Client: Which surface of the target, an HDOD domain-containing protein from Pseudomonas, does this 64-residue minibinder cover?

Target: MKALPDAPGIDMPTYWKMGLHTAFMASALAESIGTERDIAFTTGLMQGIGALLIHLVMPDEACTVVQSVDAFDLAGRRAVEQAQLGFDNAEVGAELLKRWKFPTPIQKALLTYSNRSPLPDILGQLLSVSSTYAYGVVMGLDRSSLADRVDPEIAKSLGLSHDLLDSCRQRVSESVLMIG

Starting binder: MKIYTEEEIEEKLENDFSEEIRKQAKGKIKAVKKSKNLSDETKLTALNYLLNLFILVDKYEKKK

A model of the two together, with the target as the first chain:
């Protein structure tokens, strides 16, 4: 029994949790490394908008995509989307944010955060780490393994230790109260 | 994205959604409002983003 609005192929309660968790984690990480919290929060919050739009506008195609990849693996689904649709969730999201006149750095972060070489800029790196942690927490992965899922080159670039990452995760859990 | 004032956000939450959706939306809005580390401008942007998404999802669900 689902009383919330729904989009085919994507669990909306999980979608909202992912967005908020990513936003708060990105903000906490930005604060910890001494960079701008507000833009990091906004970037994390908006990461999933393209995927949501694909599910709302093209539900049959979205449902086919998620047969091959987890709906909330936003980076991983890009290749499947490119192969099946000719475009991906990051491109859709960046275009929508461009039309909504959000700053170019946020648009770029959506497009590049999943890049491995060259590394994205700081905002993209924050998005990469925060989305990794949000996915792990929301999907119930073992918390002791979350730091190991972070790209070691990004961890080095941002100066993130396992202790700092766990401290940020803990603060996010306390702030959000796992709504929903 | 449509931009609502704080008062308009509260009004739409009370009037435009089912009780279950309203409860879920209010919880997420509360988490944003209670943040000590975000500017008021960022909070309002986040609240507008969330409200626009709830409205959008609700519209597409009804089309099904």
């Amino acid at each position: 029994m689902k009383a919330l609005p729904d989009a085919p192929g994507i669990d909306m309660p999980t979608y909202w949790k992912m967005g908020l968790h990513t936003a708060f984690m990105a903000s906490a990480l930005a604060e910890s490394i001494g960079t701008e919290r507000d833009i990091a929060f906004t970037t994390g919050l908006m990461q999933g908008i393209g995927a949501l739009l694909i599910h709302l506008v093209m539900p049959d195609e979205a449902c086919t995509v998620v047969q091959s990849v987890d709906a909330f693996d936003l980076a991983g689904r890009r290749a499947v989307e490119q192969a099946q649709l000719g475009f991906d969730n990051a491109e859709v999201g960046a275009e929508l944010l461009k039309r909504w006149k959000f700053p170019t750095p946020i648009q770029k972060a959506l497009l590049t955060y999943s890049n491995r070489s060259p590394l994205p800029d700081i905002l993209g790196q924050l998005l990469s780490v925060s989305s990794t942690y949000a996915y792990g927490v929301v999907m119930g992965l073992d918390r002791s393994s979350l730091a190991d899922r972070v790209d070691p080159e990004i961890a080095k670039s941002l100066g993130l230790s396992h202790d700092l990452l766990d401290s940020c995760r803990q603060r996010v859990s306390e702030s959000v109260l796992m709504i929903g | 994205m449509k931009i609502y004032t704080e008062e308009e956000i509260e009004e739409k939450l009370e009037n435009d959604f089912s009780e279950e959706i309203r409860k879920q939306a209010k919880g997420k809005i509360k988490a944003v409002k209670k943040s000590k580390n975000l500017s008021d401008e960022t909070k309002l942007t986040a609240l507008n983003y969330l409200l626009n998404l709830f409205i959008l999802v609700d519209k597409y669900e009804k089309k099904k």

Consultant: A largely hydrophobic face that includes the target's Trp16, Leu45, Met46, Ile49, Leu52 and Trp100, bordered by Asp38 and by the loop from Ala3 to Pro8. All structures and binding effects here are computed, not measured, and may be mistaken.

Client: Each substitution I name is in the binder, and the residues it touches are the target's. The first round is Lys28Glu + Leu38Phe. Lys28 rests on Trp16 and Leu20, and Leu38 on Phe41. Is this expected to enhance or reduce affinity?

Consultant: To reduce it greatly. No reliable binding arrangement emerges, so neither substitution can be singled out.

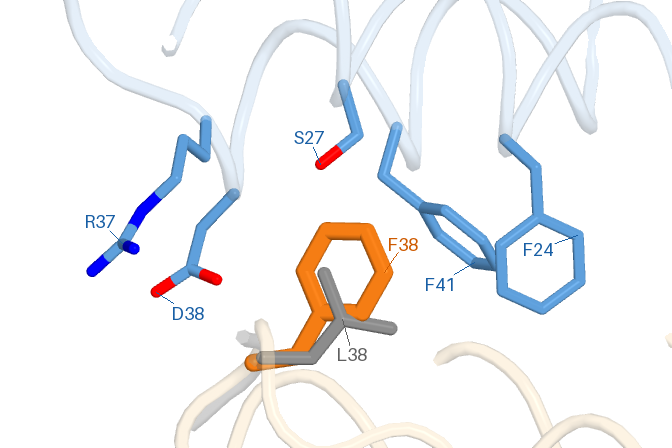
Leu38Phe overlaid on the earlier pose, old side chain gray and new orange, with target Phe24, Arg37 and Phe41 in blue. The close-ups each come from a single predicted structure, whose polar contacts are dashed; the text counts only contacts that most of the models share.

Client: Ser39 hydrogen-bonds to Asp38 through both backbone and side chain. Does Ser39Asp + Asp58Thr bring stronger predicted binding than the start, where Asp58 only grazes Pro5?

Consultant: No, predicted binding weakens sharply, and the binder's placement becomes uncertain. Repulsion between the new Asp39 and target Asp38 is a plausible cause.

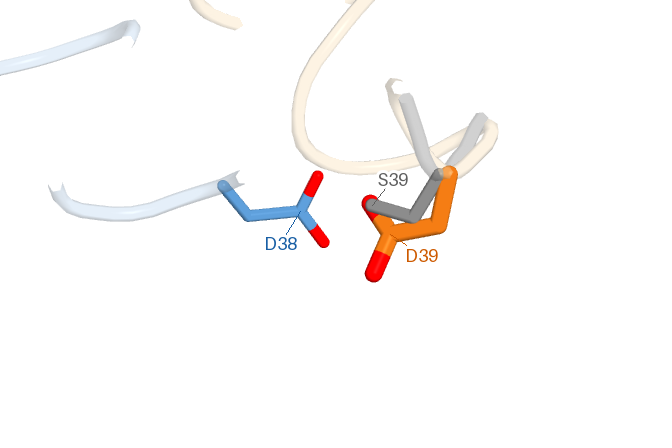
Ser39Asp overlaid on the earlier pose, beside target Asp38.

Client: Is Tyr49Leu + Leu56Ile an upgrade? Tyr49 lies against Leu45, Met46 and Trp100, and binder Leu56 meets the target's own Leu56.

Consultant: No, it's a large predicted downgrade, with no dependable complex. Leucine may be too small to replace the aromatic ring.

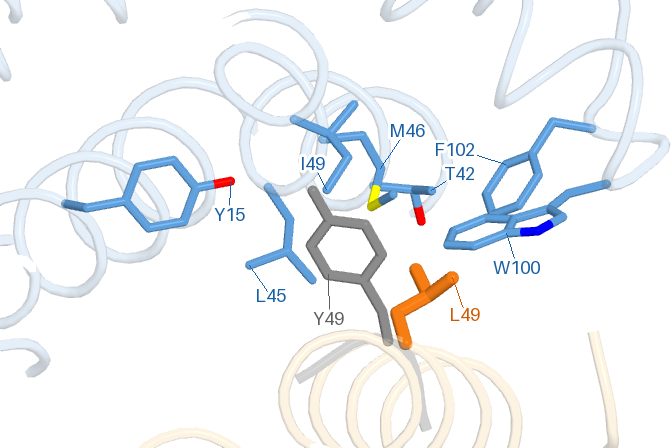
Tyr49Leu among target Leu45, Met46, Ile49 and Trp100.

Client: Should Glu20Ile + Glu61Met raise or lower affinity? Glu20 touches Ala3, while Glu61 touches Pro5 and Asp6 and hydrogen-bonds to the latter's backbone.

Consultant: It's expected to lower it greatly. Ile20 still meets Ala3, and Met61 lies along Pro5, Asp6 and Ala7. The hydrogen bond is gone, which may contribute.

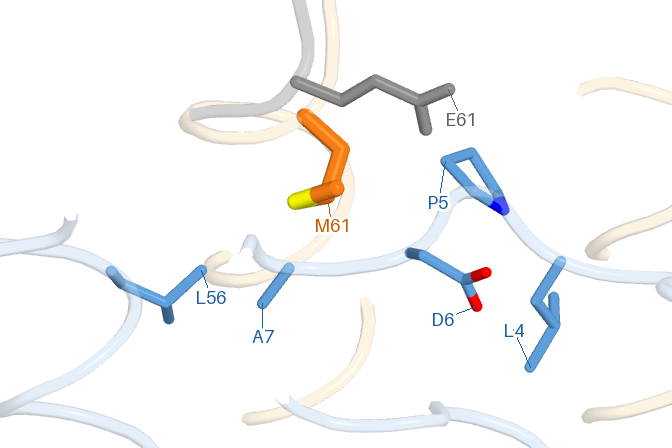
Glu61Met beside target Pro5, Asp6 and Ala7.

Client: Does Ile21Val + Val32Leu strengthen binding? Ile21 sits on Leu4 and Pro5, and Val32 just brushes Leu20, Phe24 and Phe41.

Consultant: No, modelled binding is much weaker. Val21 trades Pro5 for Ala3, Leu32 stays marginal, and binder Leu53 loses target Leu52. The binder perhaps seats less snugly.

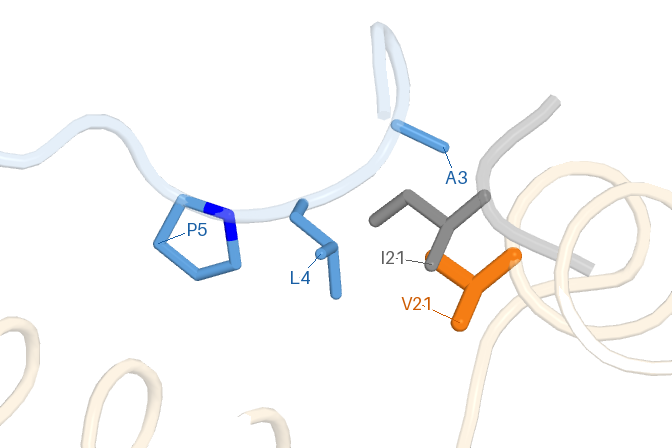
Ile21Val near target Ala3, Leu4 and Pro5.

Client: Is Leu38Phe + Glu61Asp a step up? It alters the contact with Phe41 and the hydrogen bond to Asp6.

Consultant: No, it's a long step down in the predictions, with no trustworthy placement. Both rounds containing Phe38 end this way, suggesting the ring crowds its site, though it never appears alone.

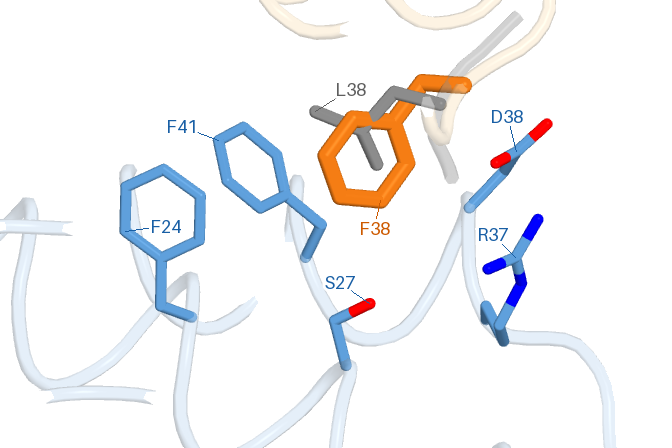
Leu38Phe with target Phe24, Ser27, Arg37 and Phe41.

Client: Is Asn37Gly + Lys64Arg expected to enhance or reduce affinity? Asn37 hydrogen-bonds to Glu31 and touches Arg37. Lys64 bonds to the Asp6 backbone and rests on Pro8.

Consultant: To enhance it, making this the best design so far and the base for what follows. Arg64 keeps lysine's contacts and adds a salt bridge to Asp6. Gly37 makes little contact, but binder Ser35 now meets target Phe24, and binder Lys36 and Leu38 engage target Arg37. The charge pairing, a more pliable loop or both may be responsible.

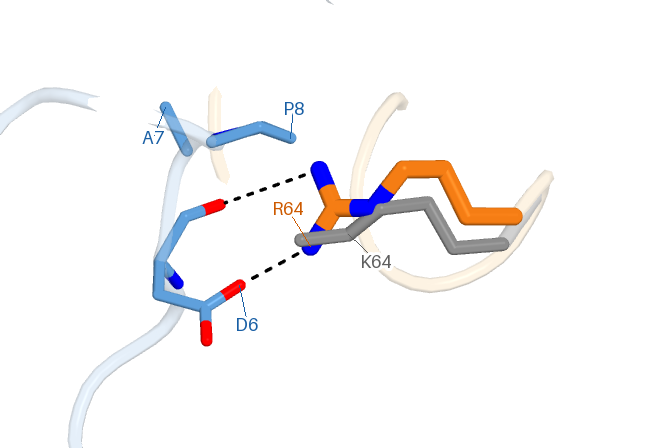
Lys64Arg beside target Asp6, Ala7 and Pro8.

Client: Does Met1Phe + Glu20Trp give stronger binding than that design? Met1 lies on Trp100 and Phe102, and Glu20 now has no consistent partner.

Consultant: No, predicted binding falls steeply. Phe1 keeps both partners and Trp20 reaches Leu4 and Pro5, but binder Gln24 loses Leu4 and binder Leu50 loses Trp16. The added bulk may displace existing packing.

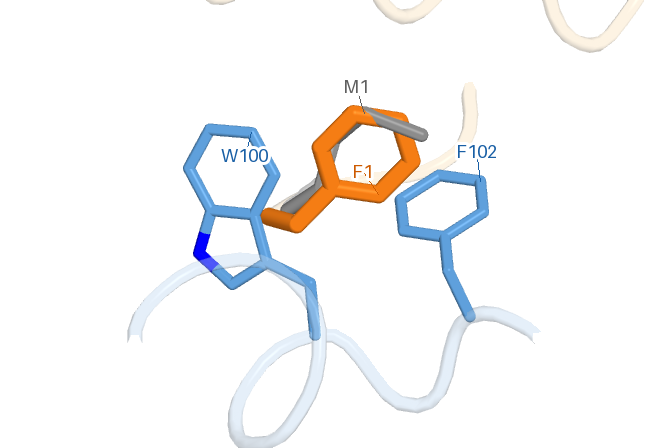
Met1Phe against target Trp100 and Phe102.

Client: Is Gln24Met + Lys28Arg an upgrade? Gln24 touches Leu4, and Lys28 touches Trp16 and Leu20.

Consultant: No, it's a predicted sideways move and isn't kept. Met24 adds Trp16, and Arg28 adds Ile179, including a hydrogen bond to its backbone. Binder Leu50 loses Trp16, however, which may offset the gains.

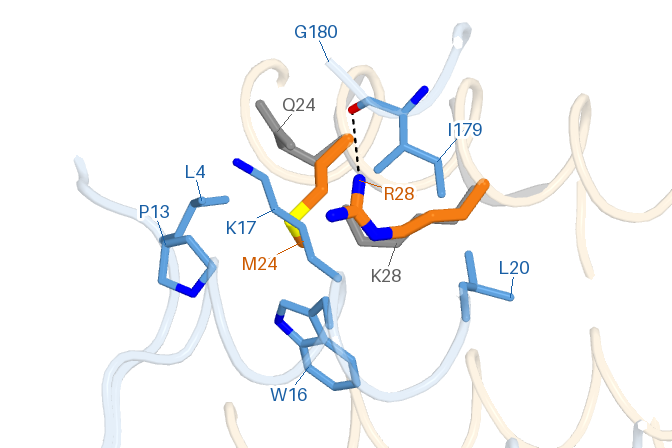
Gln24Met + Lys28Arg with target Leu4, Trp16, Leu20 and Ile179.

Client: Should Met1Leu + Asp58Val help or hurt affinity? Met1 spans Trp100 and Phe102, and Asp58 now rests on Pro5.

Consultant: It's expected to hurt. Both new residues keep those partners, while binder Val57 loses target Met12. The contacts offer no firm explanation.

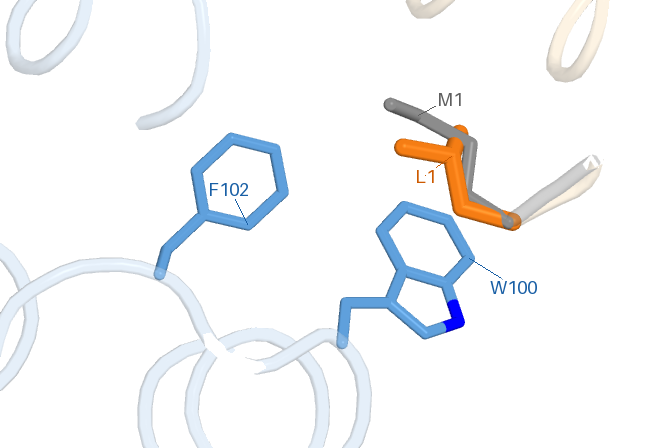
Met1Leu beside target Trp100 and Phe102.

Client: Does Met1Arg + Ser18Gln tighten binding? It replaces the same methionine and a serine that touches Lys2.

Consultant: No, computed binding weakens greatly. Arg1 retains only Trp100, and Gln18 finds no lasting partner. A charged side chain may suit that aromatic patch poorly, though either loss could matter.

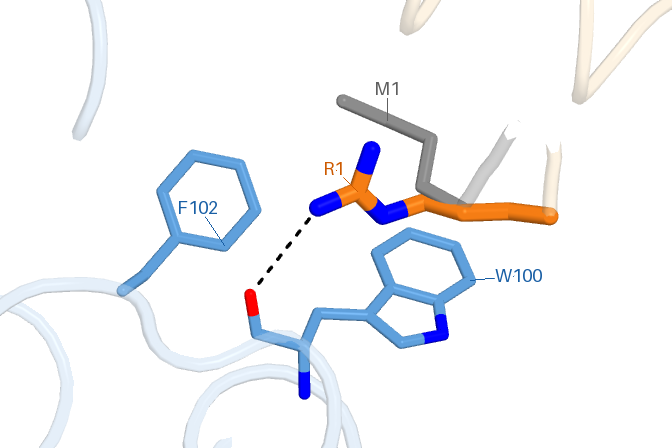
Met1Arg near target Trp100 and Phe102.

Client: Is Ser18Trp + Asp58Phe an upgrade, with large rings replacing the residues that touch Lys2 and Pro5?

Consultant: No, it's a predicted downgrade. Trp18 holds no stable contact, Phe58 only skims Pro5, and binder Leu38 loses target Arg37. Neither ring seems to find a pocket.

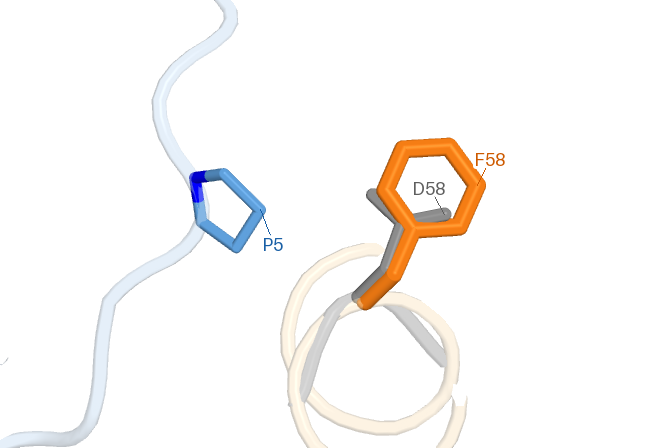
Asp58Phe beside target Pro5.

Client: Is Tyr49Gln + Glu61Ala expected to enhance or reduce affinity? Tyr49 covers Leu45, Met46, Ile49 and Trp100. Glu61 touches Pro5 and bonds to the Asp6 backbone, close to that residue's negative charge.

Consultant: To reduce it severely, leaving no credible bound arrangement. Losing the ring and the hydrogen bond probably outweighs any relief of charge repulsion.

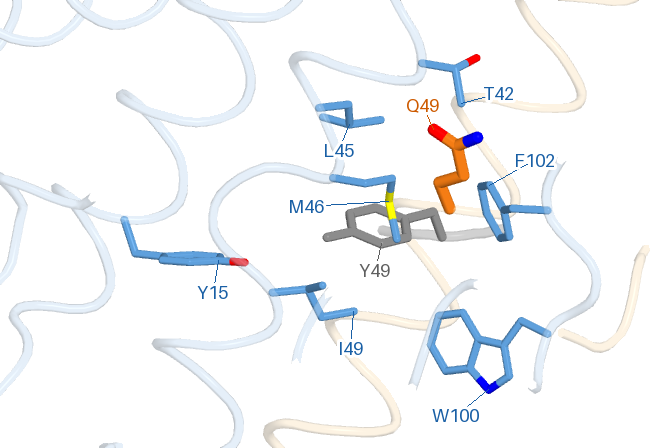
Tyr49Gln among target Leu45, Met46, Ile49 and Trp100.

Client: Does Glu20Asp + Val57Phe bring stronger binding? Glu20 lacks a regular partner, whereas Val57 nestles among Pro5, Asp6, Met12, Leu52 and Leu56.

Consultant: No, modelled binding is far weaker. Asp20 hardly reaches the target, Phe57 exchanges Asp6 for Trp16, and binder Lys30 and Asp58 lose Met178 and Pro5, respectively. A site that fits valine may be too tight for a ring.

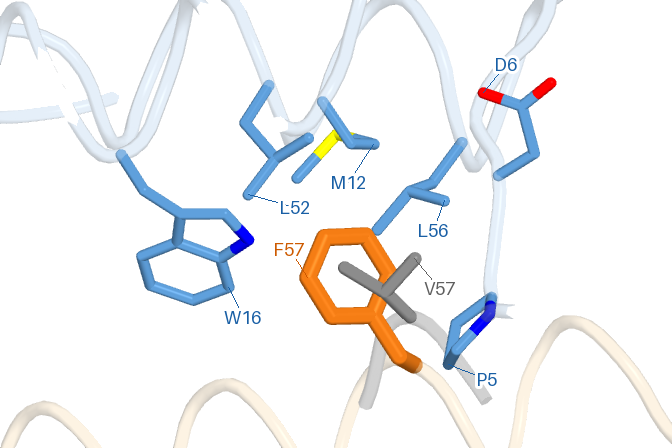
Val57Phe among target Pro5, Met12, Trp16, Leu52 and Leu56.

Client: Is Met1Val + Leu56Met an improvement? Met1 contacts Trp100 and Phe102, and binder Leu56 contacts target Leu56.

Consultant: No, it's a large predicted setback. Met56 keeps its partner, but Val1 loses Phe102, presumably for lack of reach. Binder Lys30 and Leu53 also lose Met178 and Leu52, so the cost may be spread out.

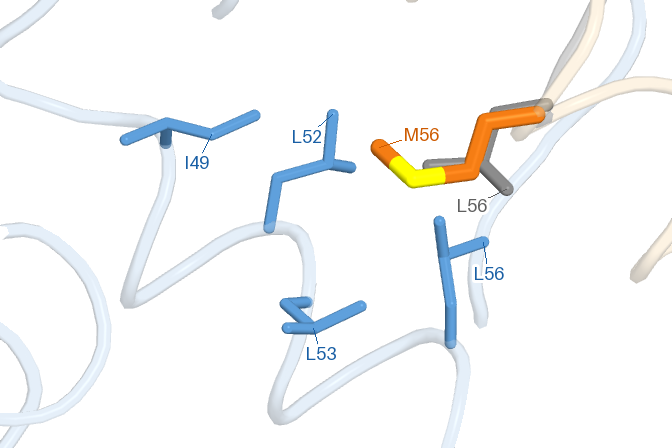
Binder Leu56Met with target Ile49, Leu52, Leu53 and Leu56.

Client: Should Gly27Glu + Leu47Met raise or lower affinity? Gly27 lies just at the edge of Met178 and Ile179, and Leu47 has no persistent target contact.

Consultant: It's expected to raise it, and both carry forward in the new best design so far. Glu27 and binder Ala31 settle against Ile179, and binder Glu20 meets Leu4, although contacts with target Phe24, Arg37 and Met12 drop away. Met47 stays off the interface. Glutamate's carbon chain may supply packing that glycine cannot, but an indirect effect of Met47 remains possible.

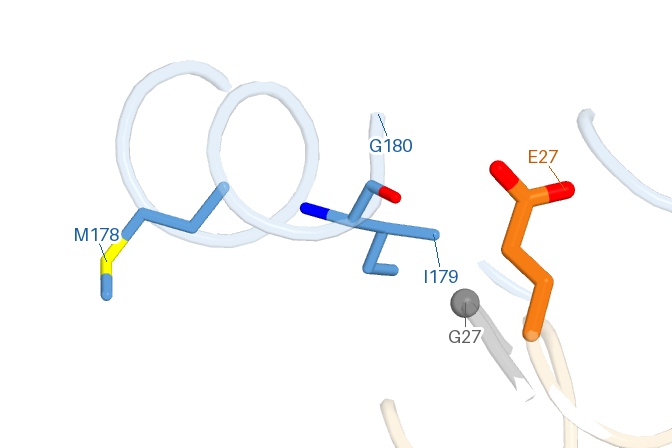
Gly27Glu beside target Met178, Ile179 and Gly180.

Client: Does Met1Val + Tyr60His strengthen binding over that design? Met1 still meets Trp100 and Phe102, and Tyr60 lies on target Leu56 and Val57.

Consultant: No, predicted binding weakens greatly. Val1 loses Phe102 and His60 loses target Val57, although binder Val57 regains Met12. Both smaller side chains probably cover less hydrophobic surface.

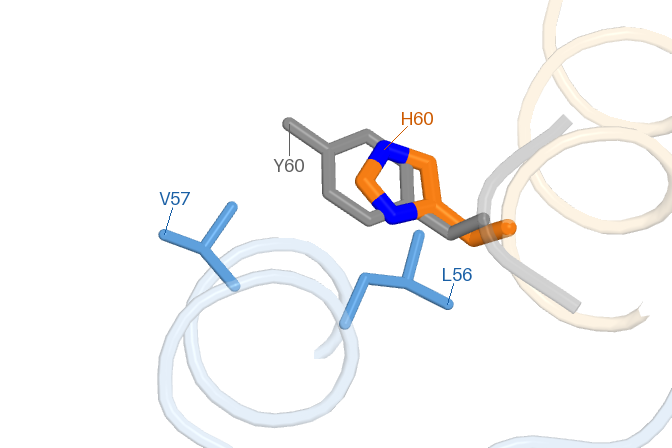
Tyr60His against target Leu56 and Val57.

Client: Which design is best overall, and what does this target want from a binder?

Consultant: The one carrying Gly27Glu + Asn37Gly + Leu47Met + Lys64Arg. Its predicted binding is far better than the start's, and its interface is modelled with confidence.

Final binder: MKIYTEEEIEEKLENDFSEEIRKQAKEKIKAVKKSKGLSDETKLTAMNYLLNLFILVDKYEKKR

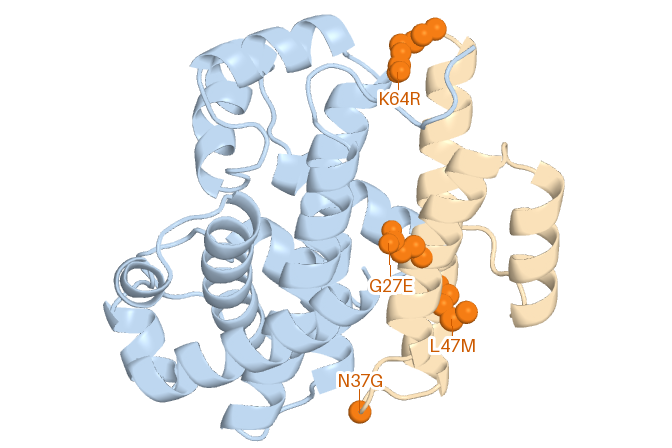
The whole final complex, with the target pale blue, the binder pale orange and side chains that differ from the start as orange spheres.

Consultant: Substitutions come in pairs throughout, so preferences at single positions are inferences. The predictions favor a hydrophobic face on the binder's third helix: aromatic Tyr49 against target Leu45, Met46, Ile49 and Trp100, compact Val57 near target Pro5, and Leu56 and Tyr60 over target Leu56. Binder Leu50, Leu53 and Phe54 cover target Trp16, though no round varies them.

Around that core, they favor binder Met1 across target Trp100 and Phe102, Ile21 on Pro5, and a long, positively charged side chain at position 28 over Trp16. Binder Ser39 supplies hydrogen bonds to Asp38, and every pair that replaces Glu61 fares much worse. The predicted gains come with added contacts at the edges: Arg64 pairing with target Asp6, together with glycine at position 37, and Glu27 reaching target Ile179, together with Met47.

They disfavor acidic residues at binder positions 28 and 39, removing the ring at 49, shortening the side chains at 1 and 60, and bulky rings at 18, 20, 38, 57 or 58. A new contact seems to be worth little when it unsettles the packing already there.